The binder covered a surface of a Pseudomonadaceae anti-sigma factor antagonist where the target's N-terminal strand runs beside a helix. The strand offered exposed backbone for hydrogen bonding, while the helix presented a mix of small nonpolar and polar side chains. All structures and outcomes described here were computed, and none was measured.

Target sequence: MSAQLIADKSVIRLQGEIDFANAKALQAQLSASVSQAGKQVRVDLSGVEHANSVGLSLLLSAARNAEAAGAQLVFSGLPQQLQSMAAVCGLEDWLAEHAATDSVQQQENP

Starting nanobody (VHH): QVQLVESGGGSVQPGESLRLSCQASGRISDLYSMAWYRQAPGKQRELVARITNDDVTVYGDSAWGRFTISRDNTRNTVYLQMTSLNVEDTAVYYCNGSRSPAEIPDSDDNYWGRGTQVTVSS

In silico complex, binder last:
């Protein structure tokens, strides 16, 4: 199954499925998009229908890339599957910190 | 060395559709990604859509919901299906192939076509 990335300046939306077959390519494309997104980045996962354990690696990589670029990154719309896996791996506090550290202000422009 | 040749451009009215094609001289499955970029007069070149060899797609915000990138590895062709075109879509559309996951269009890892003109006017 394929996955889609939609790059909208400081917001990067993921859609579809995160699995072993596409994770390497997703990681590379997400890293490139985060590097281009500026100092405040929101990665929206609400369109992710299914994710396996490799999805946590993807999130960790995105956060590391944002930190290297001096950017703040938050995740929104986290699937329950990833939240459960984070708890099992001892990453619950890390994930909560990135979900609740700073909210990217949403504004609709006419 | 891979050569890319675009076709399918032309003039259309707002609301109409076009399908762009890009024929590659080599196997596109050997490339990391294929993409479409566009450049309108007075604007910088921008990503329209990219597809990786693992079928991950990336869309720019202006293309999302209206344009679809796809590929046919047996024909070494990548497509851009454009629907609901408006005048802001007027641009030269360029096919791109890359050996690298980095988004650095000017690097030696990239192959570029000559471009095809798309004009949307009433």
């Amino acid at each position: 199954m394929s996955a889609q990335l939609i790059a909208d300046k400081s917001v990067i939306r993921l859609q579809g499925e995160i699995d072993f077959a596409n994770a390497k390519a997703l990681q590379a494309q997400l890293s490139a998009s985060v590097s281009q997104a500026g100092k405040q980045v929101r990665v929206d996962l609400s369109g992710v229908e299914h994710a396996n354990s490799v999805g946590l690696s993807l999130l960790l990589s995105a956060a590391r890339n944002a930190e290297a670029a001096g950017a703040q990154l938050v995740f929104s719309g986290l699937p329950q599957q990833l939240q459960s896996m984070a708890a099992v791996c001892g990453l619950e506090d890390w994930l909560a910190e990135h979900a609740a550290t700073d909210s990217v202000q949403q504004q609709e422009n006419p | 060395q891979v050569q890319l040749v675009e076709s399918g451009g032309g003039s259309v009215q707002p609301g109409e559709s076009l399908r762009l094609s890009c024929q590659a001289s080599g196997r596109i499955s050997d490339l990391y990604s294929m993409a479409w970029y566009r450049q309108a007069p007075g604007k910088q070149r921008e990503l329209v859509a990219r597809i990786t060899n693992d079928d991950v797609t990336v869309y720019g915000d202006s293309a999302w919901g209206r344009f679809t990138i796809s590929r046919d590895n047996t024909r070494n062709t990548v497509y851009l299906q454009m629907t609901s075109l408006n005048v802001e879509d007027t641009a030269v559309y360029y096919c791109n192939g890359s050996r690298s996951p980095a988004e650095i269009p000017d690097s030696d890892d990239n192959y570029w076509g000559r471009g095809t003109q798309v004009t949307v006017s009433s």

Numbering runs sequentially along each chain rather than following an antibody scheme. At the start, the binder's CDR2 paired with target residues Ala3 to Ala7 and leaned against the helix at Ala25, Leu26 and Gln29. Each round changed the parent sequence, meaning the best binder so far, and was compared with it.

## Round 1: Val56→Tyr

Val56, in CDR2, rested against the target's Ala25 and Leu26. Tyrosine there scored far below the parent sequence, and no reliable binding pose emerged. The ring was probably too large for the space beside the helix, and valine stayed.

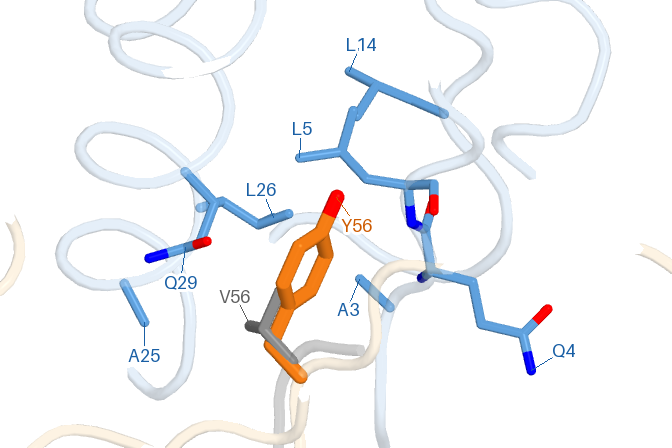
Val56→Tyr laid onto the earlier pose, with the old side chain gray, the new one orange and target residues, including Ala25 and Leu26, blue. Dashes in these pictures mark polar contacts in a single prediction; the discussion ignores those that don't recur across predictions.

## Round 2: Asp30→Ser/Ala102→Asp

Neither Asp30 in CDR1 nor Ala102 in CDR3 made steady contact with the target. The calculation favored the pair, and both were kept. Asp102 only grazed target Ala32, but the binder's neighboring Glu103 gained hydrogen bonds to target Gln29 and Gln36. CDR3 may have settled closer to the helix, though neither change could be credited alone.

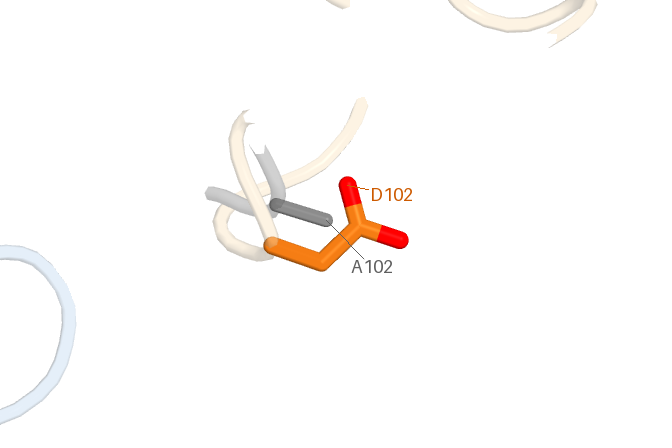
Ala102→Asp, with no target residue near enough to draw.

## Round 3: Pro101→Ala

Pro101 in CDR3 brushed the target's Ala28, Gln29 and Ala32. Alanine was predicted to be neutral and was not adopted. It still brushed the first two, while the binder's Glu103 lost its backbone hydrogen bond to target Gln36. The proline ring apparently contributed little here.

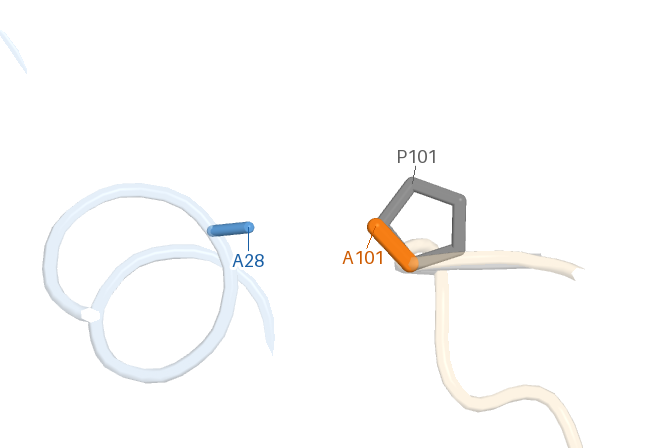
Pro101→Ala beside target Ala28.

## Round 4: Asp54→Gln

Asp54 in CDR2 lay against target Ala25. Glutamine was predicted to be harmful, so aspartate remained. The same contact persisted, leaving the loss unexplained, although a short side chain may suit this turn better.

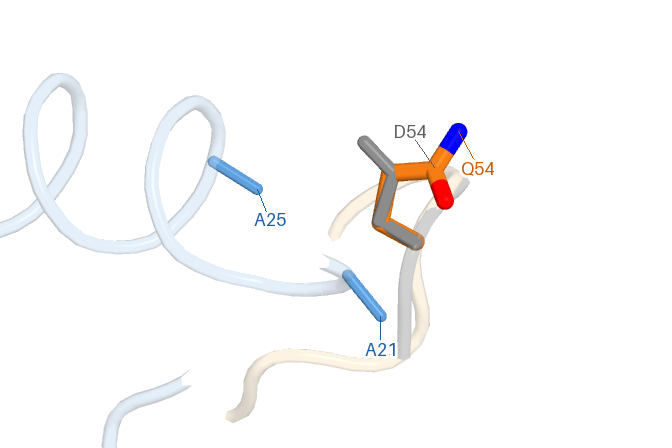
Asp54→Gln near target Ala21 and Ala25.

## Round 5: Asp55→Asn/Val56→Ile/Pro101→Gly

Asp55 lightly touched target Ser2 and Ala3, Val56 sat on Ala25 and Leu26, and Pro101 skimmed the helix. The combination was strongly disfavored by the calculation and dropped. It gave no dependable pose. Extra bulk at 56 was one plausible cause, but the three effects could not be separated.

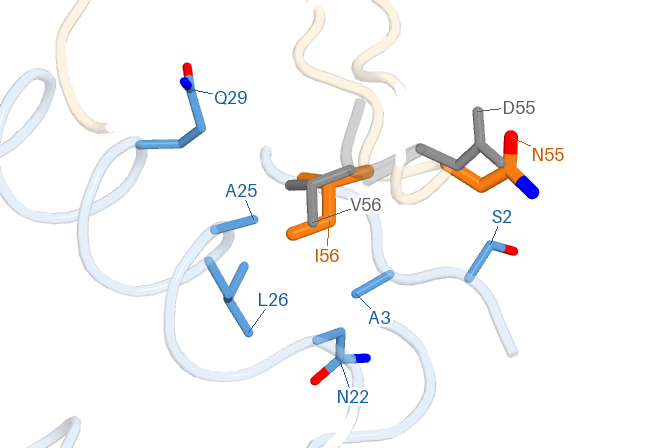
Val56→Ile and Asp55→Asn near target Ser2, Ala3, Ala25 and Leu26.

## Round 6: Thr57→Val/Tyr59→His

These CDR2 residues paired backbone to backbone with the target strand, Thr57 with Ala3 and Leu5, and Tyr59 with Leu5 and Ala7. The variant scored below the parent sequence and was set aside. The pairing survived, and His59 even added a hydrogen bond to target Gln4 and contact with Ile6, though the binder's Trp64 lost Gln4. Removing the threonine hydroxyl or shrinking the ring may have outweighed those gains.

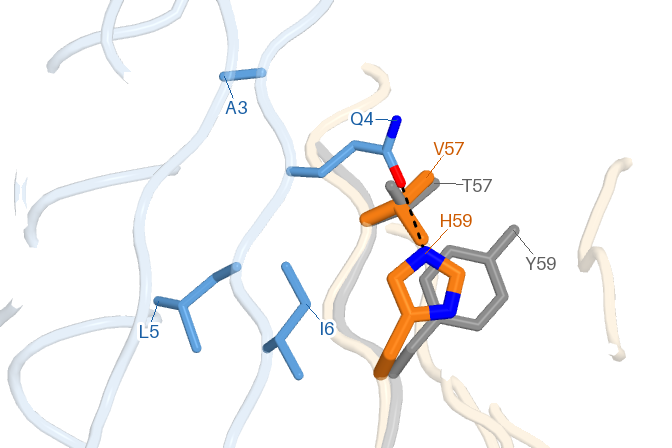
Tyr59→His and Thr57→Val along target Ala3 to Ile6.

## Round 7: Thr52→Val

Thr52 in CDR2 pressed against target Gln29. Valine was predicted to be beneficial and entered the parent sequence. It reached target Ala25 as well, and the binder's Asp55 gained a backbone hydrogen bond with target Ala3, although Asp54 and Glu103 lost contacts. Swapping a hydroxyl for a methyl preserves shape, and probably suited the nonpolar patch around Ala25.

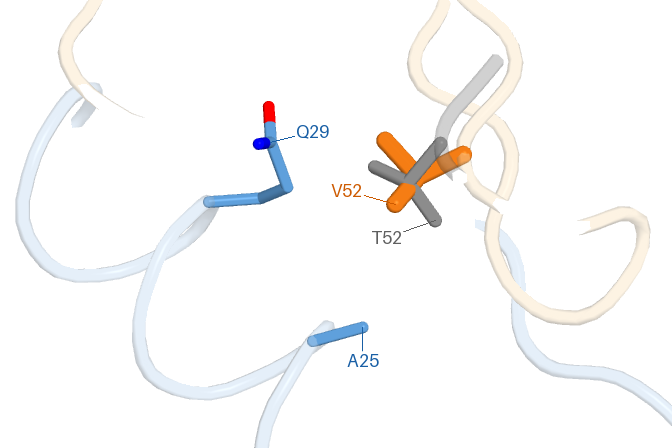
Thr52→Val beside target Ala25 and Gln29.

## Round 8: Asp54→Glu/Thr57→Met/Val58→Ala

Asp54 now had no steady partner, Thr57 paired with the strand, and Val58 bridged target Leu5 and Gln29. Together the changes were predicted to be strongly deleterious, and none was kept. Met57 added contact with target Gln4, Glu54 found no partner, and Ala58 retained both neighbors. Alanine may have underfilled the gap between strand and helix, but the other changes could also have been responsible.

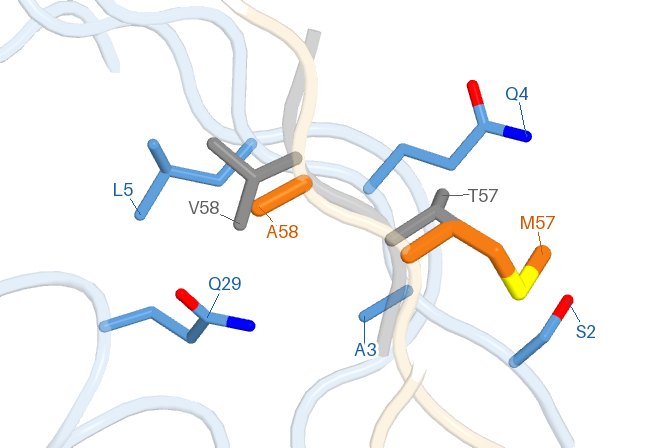
Thr57→Met and Val58→Ala near target Gln4, Leu5 and Gln29.

## Round 9: Ile104→Tyr

Ile104 in CDR3 had no lasting contact with the target. Tyrosine scored about level with it, and the parent sequence stood. The ring found no partner either, which probably explained the indifference.

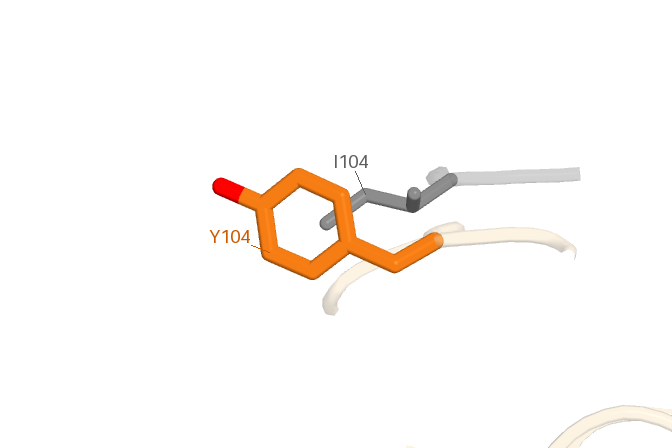
Ile104→Tyr, with no target residue within drawing range.

## Round 10: Asn53→Pro

Asn53 in the CDR2 turn made no consistent target contact. Proline scored above the parent sequence and was carried forward. It only grazed target Ala25, but the binder's Asp54 now met target Asn22, and Asp55 met Ser2. Proline restricts the backbone, so it may have held the turn in a shape that presented its neighbors well.

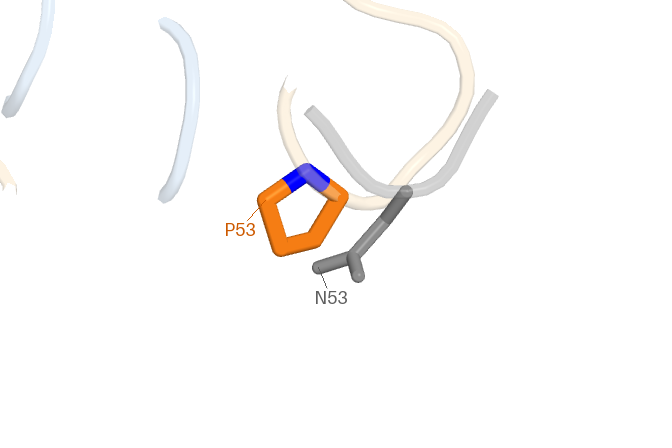
Asn53→Pro, with no target residue close enough to show.

## Round 11: Thr57→Leu

Thr57 hydrogen-bonded through its backbone to target Ala3 and Leu5. Leucine was predicted to be very harmful and was discarded. It preserved those bonds and added contact with target Gln4, so the contacts did not explain the drop. Threonine is small, polar and well suited to strands, a combination that valine, methionine and leucine all lack.

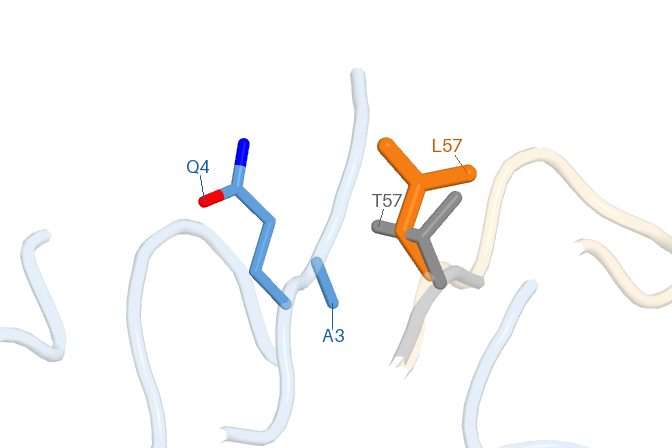
Thr57→Leu beside target Ala3 and Gln4.

## Round 12: Asp55→Leu/Val58→Ala/Tyr59→Ile

Asp55 touched target Ser2 and paired with Ala3, Val58 lay on Leu5 and Gln29, and Tyr59 paired with Leu5 and Ala7. This set scored far below the parent sequence and was abandoned. No credible pose was found, perhaps because three residues lining the target strand were disturbed at once.

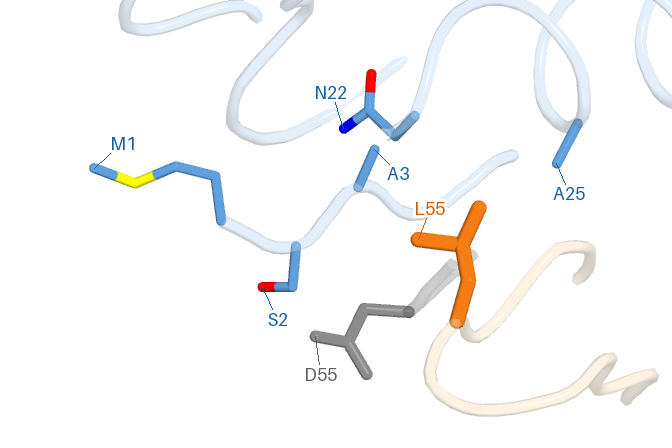
Asp55→Leu laid onto the earlier pose, near target Met1, Ser2 and Ala3.

## Round 13: Asp54→Arg/Thr57→Val

Asp54 leaned on target Asn22, and Thr57 paired with Ala3 and Leu5. The calculation heavily disfavored the pair, which was not retained. Both positions kept their contacts, but the binder's Asp55 lost its hold on target Ser2 and Ala3. The end of the strand pairing seemed to have frayed, and either change could have caused it.

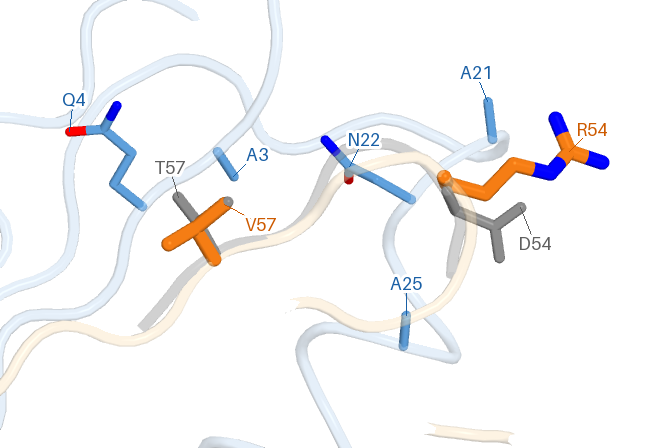
Asp54→Arg and Thr57→Val near target Ala3, Gln4 and Asn22.

## Round 14: Tyr59→Trp/Glu103→Ala/Ile104→Tyr

Tyr59 paired with target Leu5 and Ala7, Glu103 touched Ala32 and bonded through its backbone to Gln36, and Ile104 had no steady partner. The trio was predicted to be helpful and joined the parent sequence. Trp59 kept the pairing and spread over target Gln4 and Ile6. Ala103 kept the bond to target Gln36, Tyr104 lay against that residue, and the binder's Pro101 gained a backbone hydrogen bond to target Gln29. Broader aromatic contact may have helped, but Tyr104 alone had been neutral, and no single change could claim the gain.

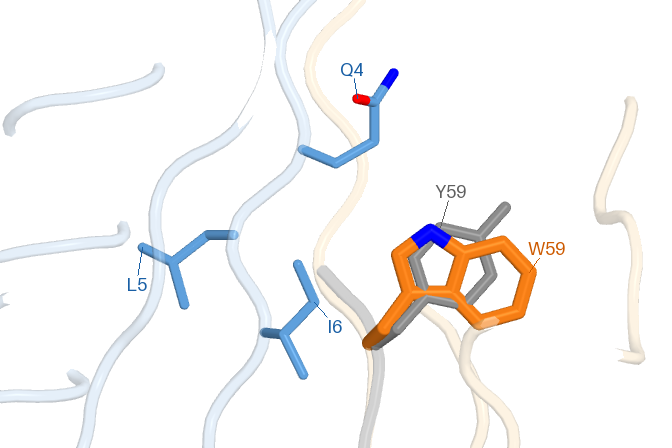
Tyr59→Trp over target Gln4, Leu5 and Ile6.

## Round 15: Asp102→Ala

Asp102 just reached target Ala32 and Gln36. Restoring alanine was predicted to be harmless but no better, so aspartate stayed. The binder's Ala103 lost its bond to target Gln36, while Asp55 gained one to the backbone of target Ser2. By this stage, the charge at 102 appeared dispensable.

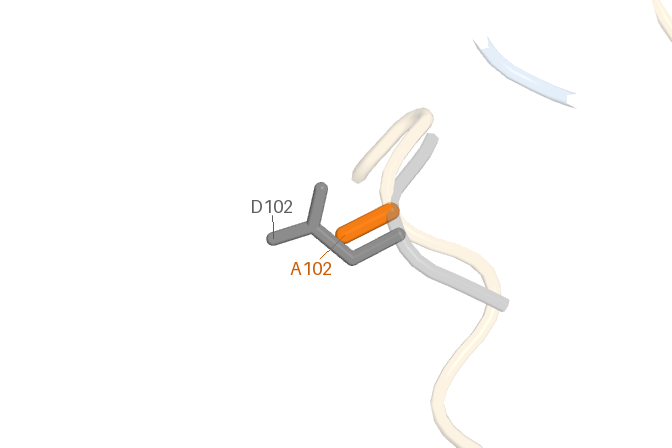
Asp102→Ala, with no target residue near enough to appear.

## Round 16: Val56→Ile

Val56 still nestled against target Ala25 and Leu26. Isoleucine scored far below valine and was rejected. It touched target Ala3, Asn22 and Leu26 but lost Ala25, and the binder's Asp55 came away from target Ser2 and Ala3. As with tyrosine, crowding was the likely cause, here from just one extra carbon.

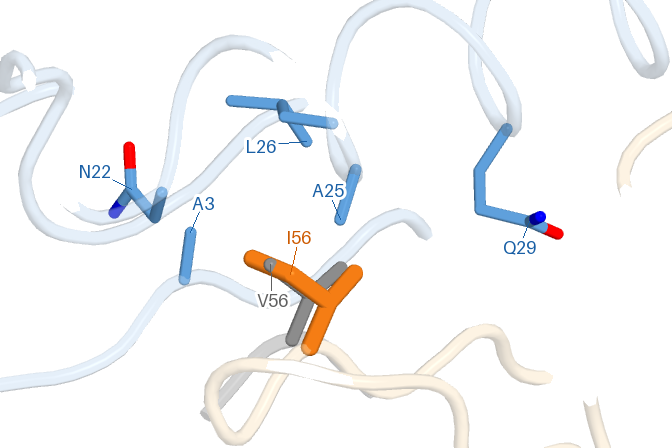
Val56→Ile among target Ala3, Asn22, Ala25 and Leu26.

## Round 17: Pro53→Tyr/Asp102→Glu/Tyr104→Phe

Pro53 grazed target Ala25, Asp102 grazed Ala32 and Gln36, and Tyr104 rested on Gln36. The set was predicted to be highly deleterious, leaving the parent sequence unchanged. Tyr53 found no partner, Glu102 skimmed the helix, and Phe104 shifted to target Ala32. Hydrogen bonds from the binder's Arg50 to target Gln29 and from Ala103 to target Gln36 vanished, as did Asp54's contact with target Asn22. Losing the proline's constraint may have contributed, though it was not tested alone.

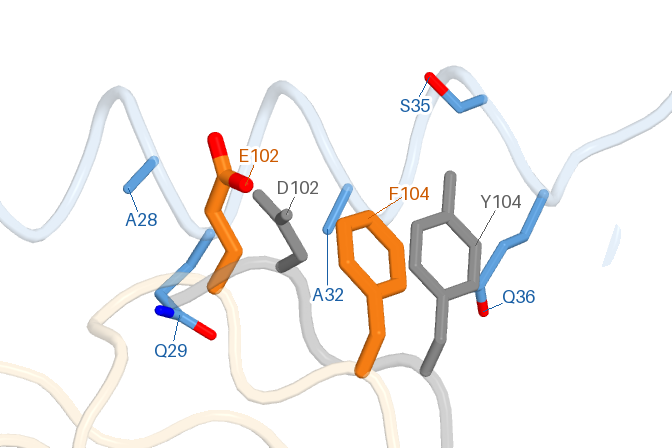
Tyr104→Phe and Asp102→Glu along target Gln29, Ala32 and Gln36.

## The resulting design

The best design came from round 14. It carried Asp30→Ser/Thr52→Val/Asn53→Pro/Tyr59→Trp/Ala102→Asp/Glu103→Ala/Ile104→Tyr and scored far above the start, with a confidently predicted interface.

Final sequence: QVQLVESGGGSVQPGESLRLSCQASGRISSLYSMAWYRQAPGKQRELVARIVPDDVTVWGDSAWGRFTISRDNTRNTVYLQMTSLNVEDTAVYYCNGSRSPDAYPDSDDNYWGRGTQVTVSS

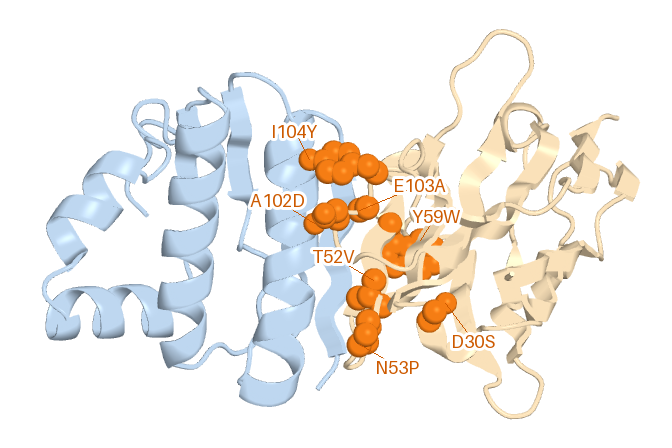
The whole final complex, with the target pale blue, the binder pale orange and side chains that differ from the start as orange spheres.

The predictions favored a binder that extended the target's sheet, with Asp55, Thr57, Trp59 and Asp61 pairing backbone to backbone along target Ala3 to Ala7. Binder Trp59 and Trp64 covered target Gln4 and Ile6, and Asp61 formed a salt bridge with target Arg13, despite lying near the like-charged Asp8. Against the helix, the calculation preferred compact nonpolar valines at binder positions 52, 56 and 58, with proline in the turn at 53. Target Gln29 took hydrogen bonds from Arg50 and the Pro101 backbone, while Ala103 and Tyr104 engaged target Gln36.

The predictions argued most clearly against anything larger than valine at 56 and against nonpolar replacements for Thr57. Longer side chains at 54 also fared poorly, as did alanine at 58, though the latter was tried only in combinations. CDR3 tolerated single changes more readily, whereas CDR2 appeared to need a close fit that extra contacts could not replace.